# Reading a nanobody interface on a bacterial cold-shock domain

The target was a bacterial protein containing a cold-shock domain (CSD), and the binder was a nanobody of 125 residues. Every structure and every effect on binding described here was computed, and none was measured.

Target sequence: MNQGTIKRIFRDKGFGFIAADDGREVFFHRSELIGVEMEALSEGDSLTFEVIKGQKGPQAAKIKKT

Starting nanobody: QVQLQESGGGLVQAGGSLRLSCAASGRTSSIYTMGWFRQAPGKEREFVAAIDLSGGSTKYVDSVKGRFTISRDNSKNTVYLEMNSLKPEDTAVYYCGAATVSSIDPDDPDLYLYWGQGTQVTVSS

Folding the sequences together gives this model.
Amino acid sequence: MNQGTIKRIFRDKGFGFIAADDGREVFFHRSELIGVEMEALSEGDSLTFEVIKGQKGPQAAKIKKT
Amino acid sequence: QVQLQESGGGLVQAGGSLRLSCAASGRTSSIYTMGWFRQAPGKEREFVAAIDLSGGSTKYVDSVKGRFTISRDNSKNTVYLEMNSLKPEDTAVYYCGAATVSSIDPDDPDLYLYWGQGTQVTVSS
């Protein structure tokens, strides 16, 4: 389980970035949000998530607001 | 986590050439894309060129195709923008940006988490 806070959010574009507690900045897309809408999220909100690492770099999955 | 430092700007006559450099330091293994944007006074920041650091694919704004070339140092975290056949409309502050993901369409500045301080390019007629 990974934890972090929202560093930047672009609600109109449906993506943002998480400052993970391990020091990574991890991309997220709205399609990976569970139990919360993009519009209810703000910079500084705490999240839990999994990291999927592919050819495009690390991306967050199964994202929940804490 | 990532610091970017641009260099190579200056004053040049129309038709001339400049080479910009952007050196990345810090947690550079997290960088998947680097790009160049420019901003002229009173205008919004405009995409110029980007390079995918894993596959090396590039993208350019139409107005610079055939004149500008983006490249990278194979063993270093440095990208270059070689600018040839410069025109007065190329005058701007040039910013280097870095993103932690690759994108098919890297011209969106919101994808870039890290930015340099900028280097001025001035092209006189």

Residues are numbered sequentially along each chain, rather than by an antibody scheme.

The starting design met the target mainly through CDR3. The binder's V101, D110, L111 and L113 lay across a group of phenylalanines on the target's strands: F10, F15, F17 and F27. Its D108 and D110 formed salt bridges with the target's helical K13, and its Y114 hydrogen-bonded to the target's E25. The binder's S102, with Y32 from CDR1, rested against the target loop around K56. Also in CDR1, R27 hydrogen-bonded to the backbone of the target's G23.

Each variant carried one substitution in the binder and was compared with the best design so far.

## 1. Y32->F

The outcome of Y32->F in CDR1 was no real change in predicted binding. Phenylalanine lay against the target's K56, G57 and P58, just as tyrosine had. The two differ only by a hydroxyl, which apparently contributed little here. The starting design was retained.

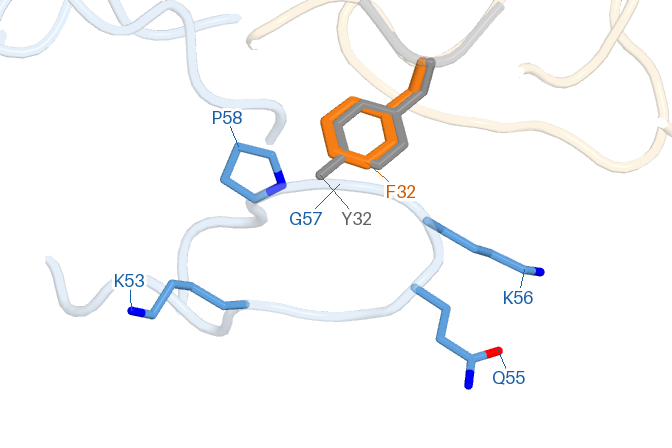
Y32->F beside the target's K56, G57 and P58, with the old side chain gray, the new one orange and target residues blue. Here and below, any dashes link polar atoms that lie close in one sampled model; the discussion ignores those that don't recur across predictions.

## 2. V101->I

Consider V101->I in CDR3, which improved predicted binding. Valine had touched the target's F27, while isoleucine kept that contact and also reached K56 and Q59. Isoleucine adds one carbon while preserving valine's branch next to the backbone, so it probably filled spare room without disturbing the loop. This variant became the best design so far.

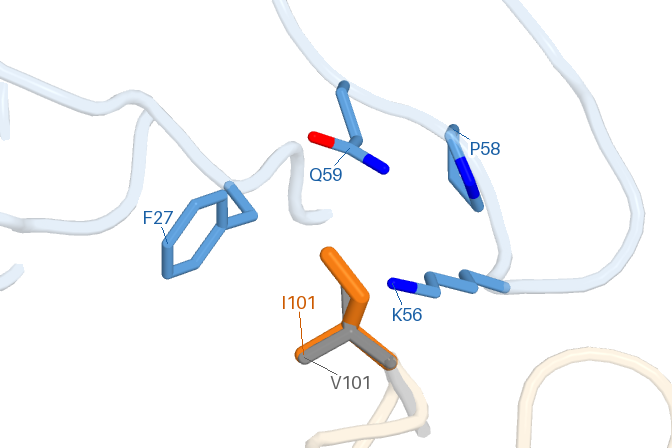
V101->I among the target's F27, K56, P58 and Q59.

## 3. L111->M

L111->M in CDR3 left predicted affinity about where it was. Leucine had rested on the target's F15, and the longer, more flexible methionine reached F27 as well. Both are nonpolar and suit an aromatic surface, but the added contact brought no evident benefit. Leucine stayed.

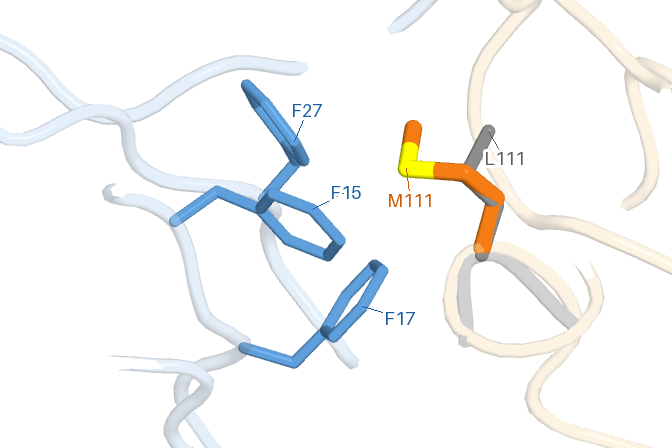
L111->M near the target's F15, F17 and F27.

## 4. Y112->D

The predicted binding verdict on Y112->D in CDR3 was much worse. Tyrosine had only grazed the target's R8, yet with aspartate the complex could not be modelled reliably. So faint a contact does not explain the loss. The ring may have supported the shape of CDR3, which a small charged group could not do. The substitution was dropped.

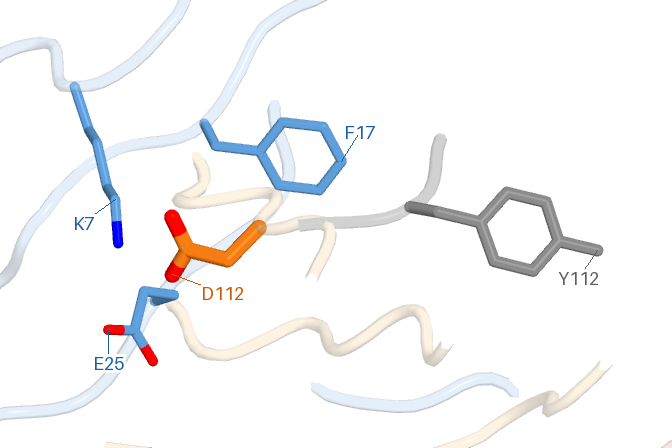
Y112->D laid onto the earlier design's pose, with the target's K7, F17 and E25.

## 5. Y114->H

The outcome of Y114->H in CDR3 was a gain in predicted binding. Both residues hydrogen-bonded to the target's E25, so the contacts alone do not account for the difference. Histidine's smaller ring may have offered its donor at a better angle, and it can take up a positive charge beside a carboxylate. The best design so far now carried I101 and H114.

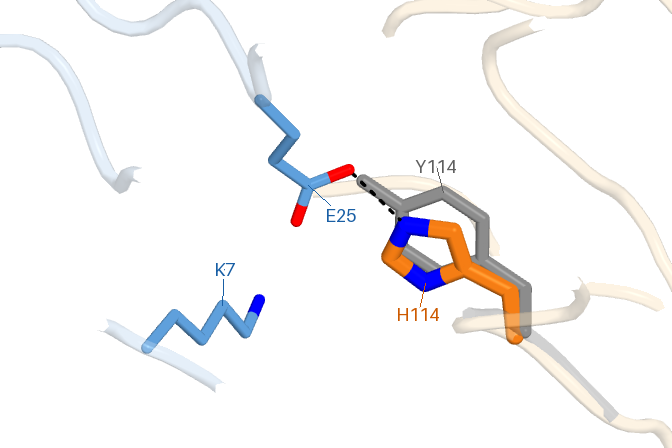
Y114->H with the target's K7 and E25.

## 6. I101->L

Consider I101->L, which worsened predicted binding. In the best design so far, isoleucine touched the target's F27 and K56. Leucine kept F27 but met G57 and Q59 in place of K56. These side chains are isomers, so shape was the likely cause: leucine branches one carbon farther out than valine and isoleucine do. I101 was kept.

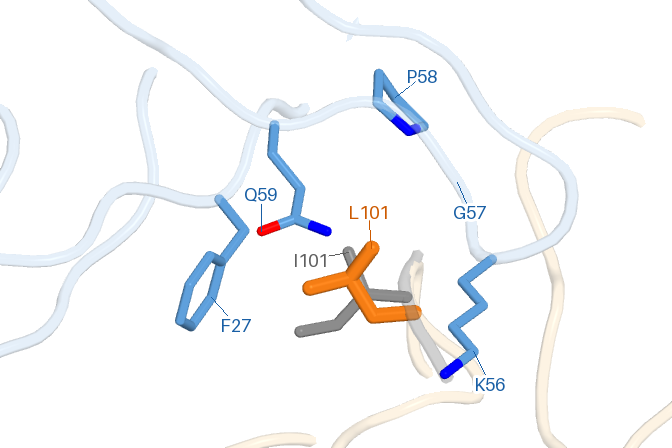
I101->L among the target's F27, K56, G57, P58 and Q59.

## 7. Y32->L

Y32->L sharply weakened predicted affinity. Tyrosine had sat snugly against the target's K56, G57 and P58, whereas leucine only brushed them. The binder's R27 came to rest against the target's G23, but this did not compensate. Since phenylalanine had been tolerated, the position seemed to need a broad, flat ring, which can lie close against glycine and proline. Tyrosine remained.

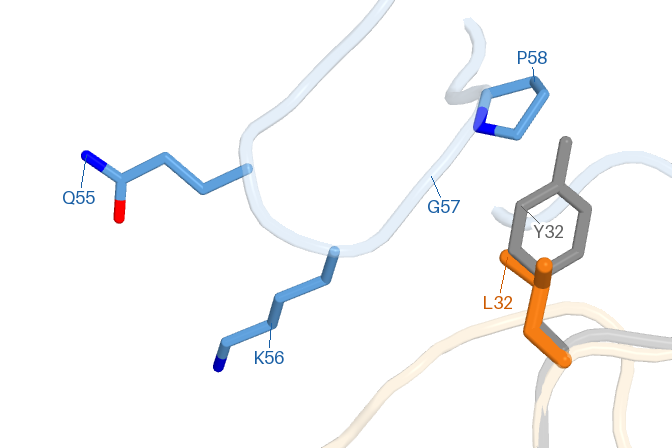
Y32->L beside the target's Q55, K56, G57 and P58.

## 8. S102->D

For S102->D in CDR3, the verdict was weaker predicted binding. Both residues leaned on the target's K56 and shared a backbone-to-backbone hydrogen bond with it, so the contacts leave the loss unexplained. An acid beside a lysine might look attractive, but no salt bridge appeared. The larger, more strongly hydrated group may have been awkward so near the paired backbones. Serine was retained.

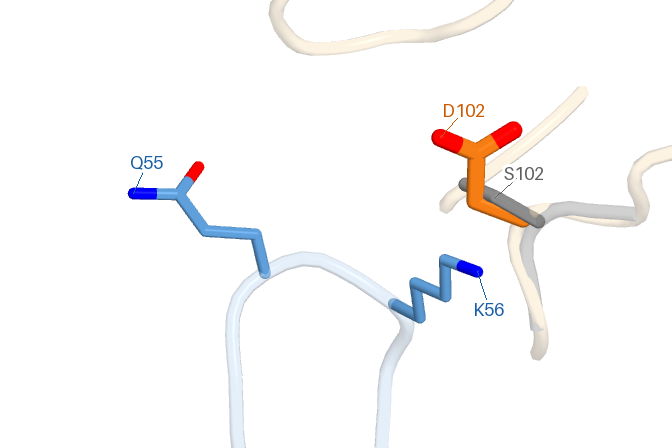
S102->D with the target's Q55 and K56.

## 9. S54->N

The outcome of S54->N in CDR2 was essentially unchanged predicted binding. Serine had been at the very edge of contact with the target's Q55, and asparagine hydrogen-bonded to that residue's backbone. An exposed hydrogen bond often just replaces one made with water, which may be why it earned nothing here. The substitution was not carried forward.

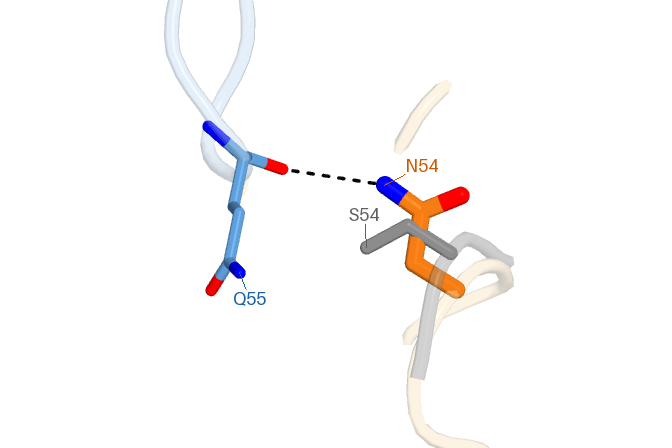
S54->N next to the target's Q55.

## 10. Y32->F with I101 and H114

Consider Y32->F in this newer background, where it left predicted binding about the same. Tyrosine had covered the target's K56, G57 and P58, while phenylalanine covered Q55, K56 and G57. Despite that shift along the loop, the result agreed with the first variant, suggesting that the ring mattered more than its hydroxyl. Y32 stayed in place.

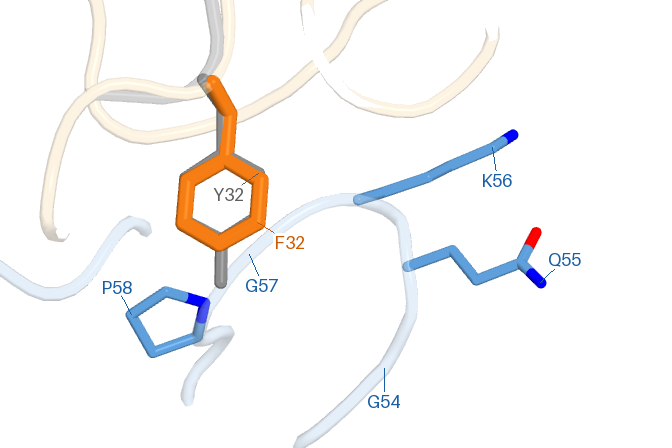
Y32->F along the target's G54, Q55, K56, G57 and P58.

## 11. S102->Q

S102->Q lowered predicted affinity for the target. Like serine, glutamine touched the target's K56 and kept the hydrogen bond between their backbones, so again no missing contact explained the result. With an acid and a neutral amide both faring worse, size was a more plausible common cause than charge. The design kept S102.

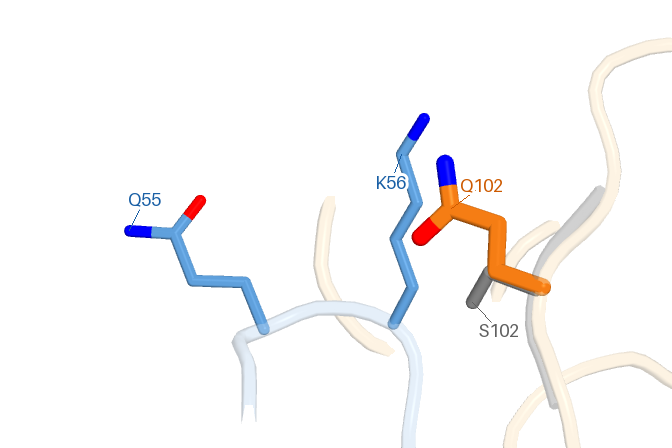
S102->Q with the target's Q55 and K56.

## 12. D110->G

The verdict on D110->G in CDR3 was far weaker predicted binding. Aspartate had lain against the target's F10 and F15 while forming a salt bridge with K13. The glycine variant gave no dependable model of the complex. Glycine removes both charge and side-chain surface and also loosens the backbone, so this variant could not separate those effects. It was discarded.

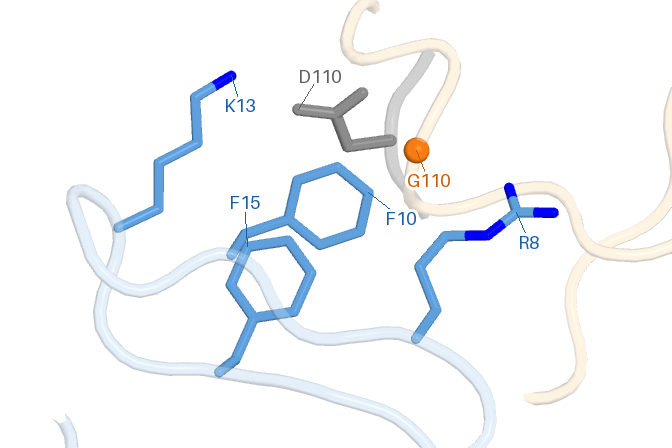
D110->G near the target's R8, F10, K13 and F15.

## 13. L113->T

The outcome of L113->T in CDR3 was a loss of predicted binding. In the best design so far, leucine touched the target's R8, F17 and E25. The shorter, more polar threonine no longer reached R8, and the binder's neighboring H114 lost its hydrogen bond to E25. Leucine's bulk probably both covered this surface and helped position its neighbor. L113 was kept.

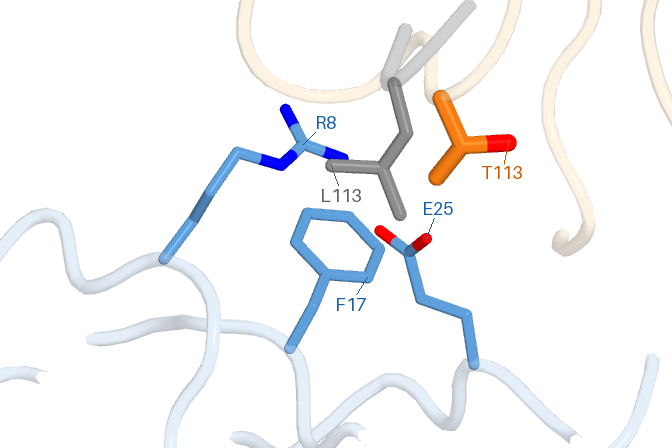
L113->T among the target's R8, F17 and E25.

## 14. T100->K

Consider T100->K in CDR3, which greatly worsened predicted binding. In the best design so far, threonine hydrogen-bonded to the backbone of the target's E25. Lysine gave up that bond, lying against E25 and forming a salt bridge with it instead. A short hydroxyl fixed to the target's backbone was apparently worth more than an ion pair on a long, flexible chain, whose bulk may also have crowded the site. Threonine stayed.

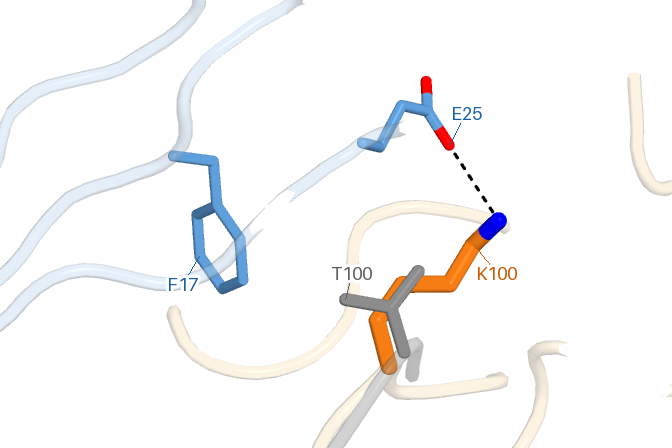
T100->K with the target's F17 and E25.

## 15. D110->N

D110->N reduced predicted affinity by a large margin. Asparagine preserved aspartate's contacts with the target's F10 and F15 but lost the salt bridge to K13, and the binder's D108 also stopped nestling against that lysine. Because asparagine is nearly the same shape as aspartate, this comparison pointed to the negative charge, which glycine had lacked too. D110 was retained.

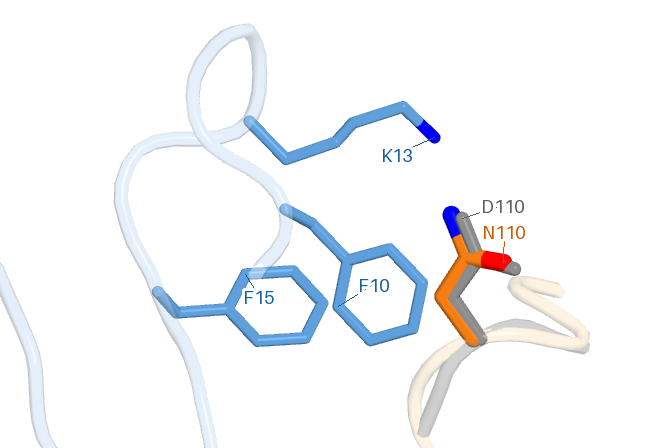
D110->N near the target's F10, K13 and F15.

## 16. D108->Q

For D108->Q in CDR3, the predicted binding verdict was much poorer. Aspartate had pressed against the target's K13 and formed a salt bridge with it, while glutamine only skimmed K13 and F15. Length and charge changed together, but the parallel with D110->N suggested that K13 was best met by both acids at once. The substitution was not adopted.

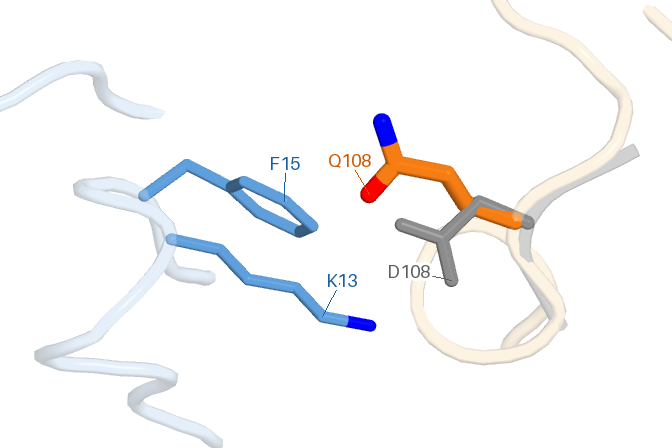
D108->Q beside the target's K13 and F15.

## 17. L111->Q

The outcome of L111->Q was a large loss of predicted binding. Glutamine still touched the target's F15, as leucine had, but the binder's L113 lost contact with the target's R8. Methionine, of similar length, had been tolerated here, so polarity was the likelier problem. An amide against a phenyl ring gives up water without finding good hydrogen-bond partners. Leucine remained.

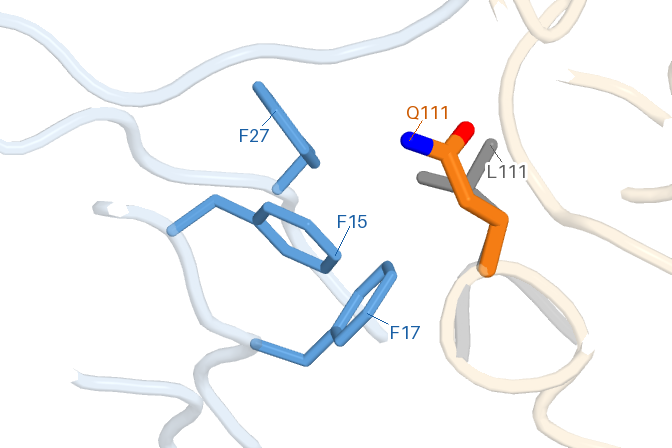
L111->Q near the target's F15, F17 and F27.

## The resulting design

The best design overall was variant 5, which combined V101->I with Y114->H. It was predicted to bind far better than the starting nanobody, although confidence in its modelled interface was only moderate.

Final sequence: QVQLQESGGGLVQAGGSLRLSCAASGRTSSIYTMGWFRQAPGKEREFVAAIDLSGGSTKYVDSVKGRFTISRDNSKNTVYLEMNSLKPEDTAVYYCGAATISSIDPDDPDLYLHWGQGTQVTVSS

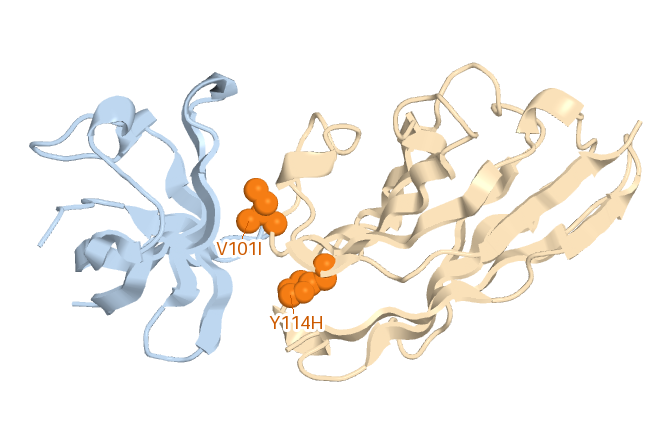
The final complex, with the target pale blue, the binder pale orange and the substituted side chains I101 and H114 as orange spheres.

## What the predictions favored against this target

On the target's aromatic face, the predictions favored well-fitting nonpolar side chains from CDR3. Isoleucine was preferred at binder position 101, against F27 and K56. Leucine or methionine suited position 111, over F15, and leucine suited position 113, across R8, F17 and E25.

Around that face, they favored specific polar partners. The binder's D108 and D110 both paired with the target's K13. At the target's E25, the preferred arrangement was the binder's T100 bonded to the backbone, with a further hydrogen bond from H114. The target's K56 loop was best served by an aromatic ring at binder position 32 and a small serine at 102. The binder's Y112 also appeared worth keeping despite its faint contact.

The changes to avoid in the binder, by these predictions, were removing the charge at 108 or 110, placing polar residues at 111 or 113, enlarging 100 or 102, using leucine at 32 or 101, and putting aspartate at 112. A new contact alone was a poor guide: M111 and N54 each added one without improving predicted binding, and K100 made it much worse despite a new salt bridge.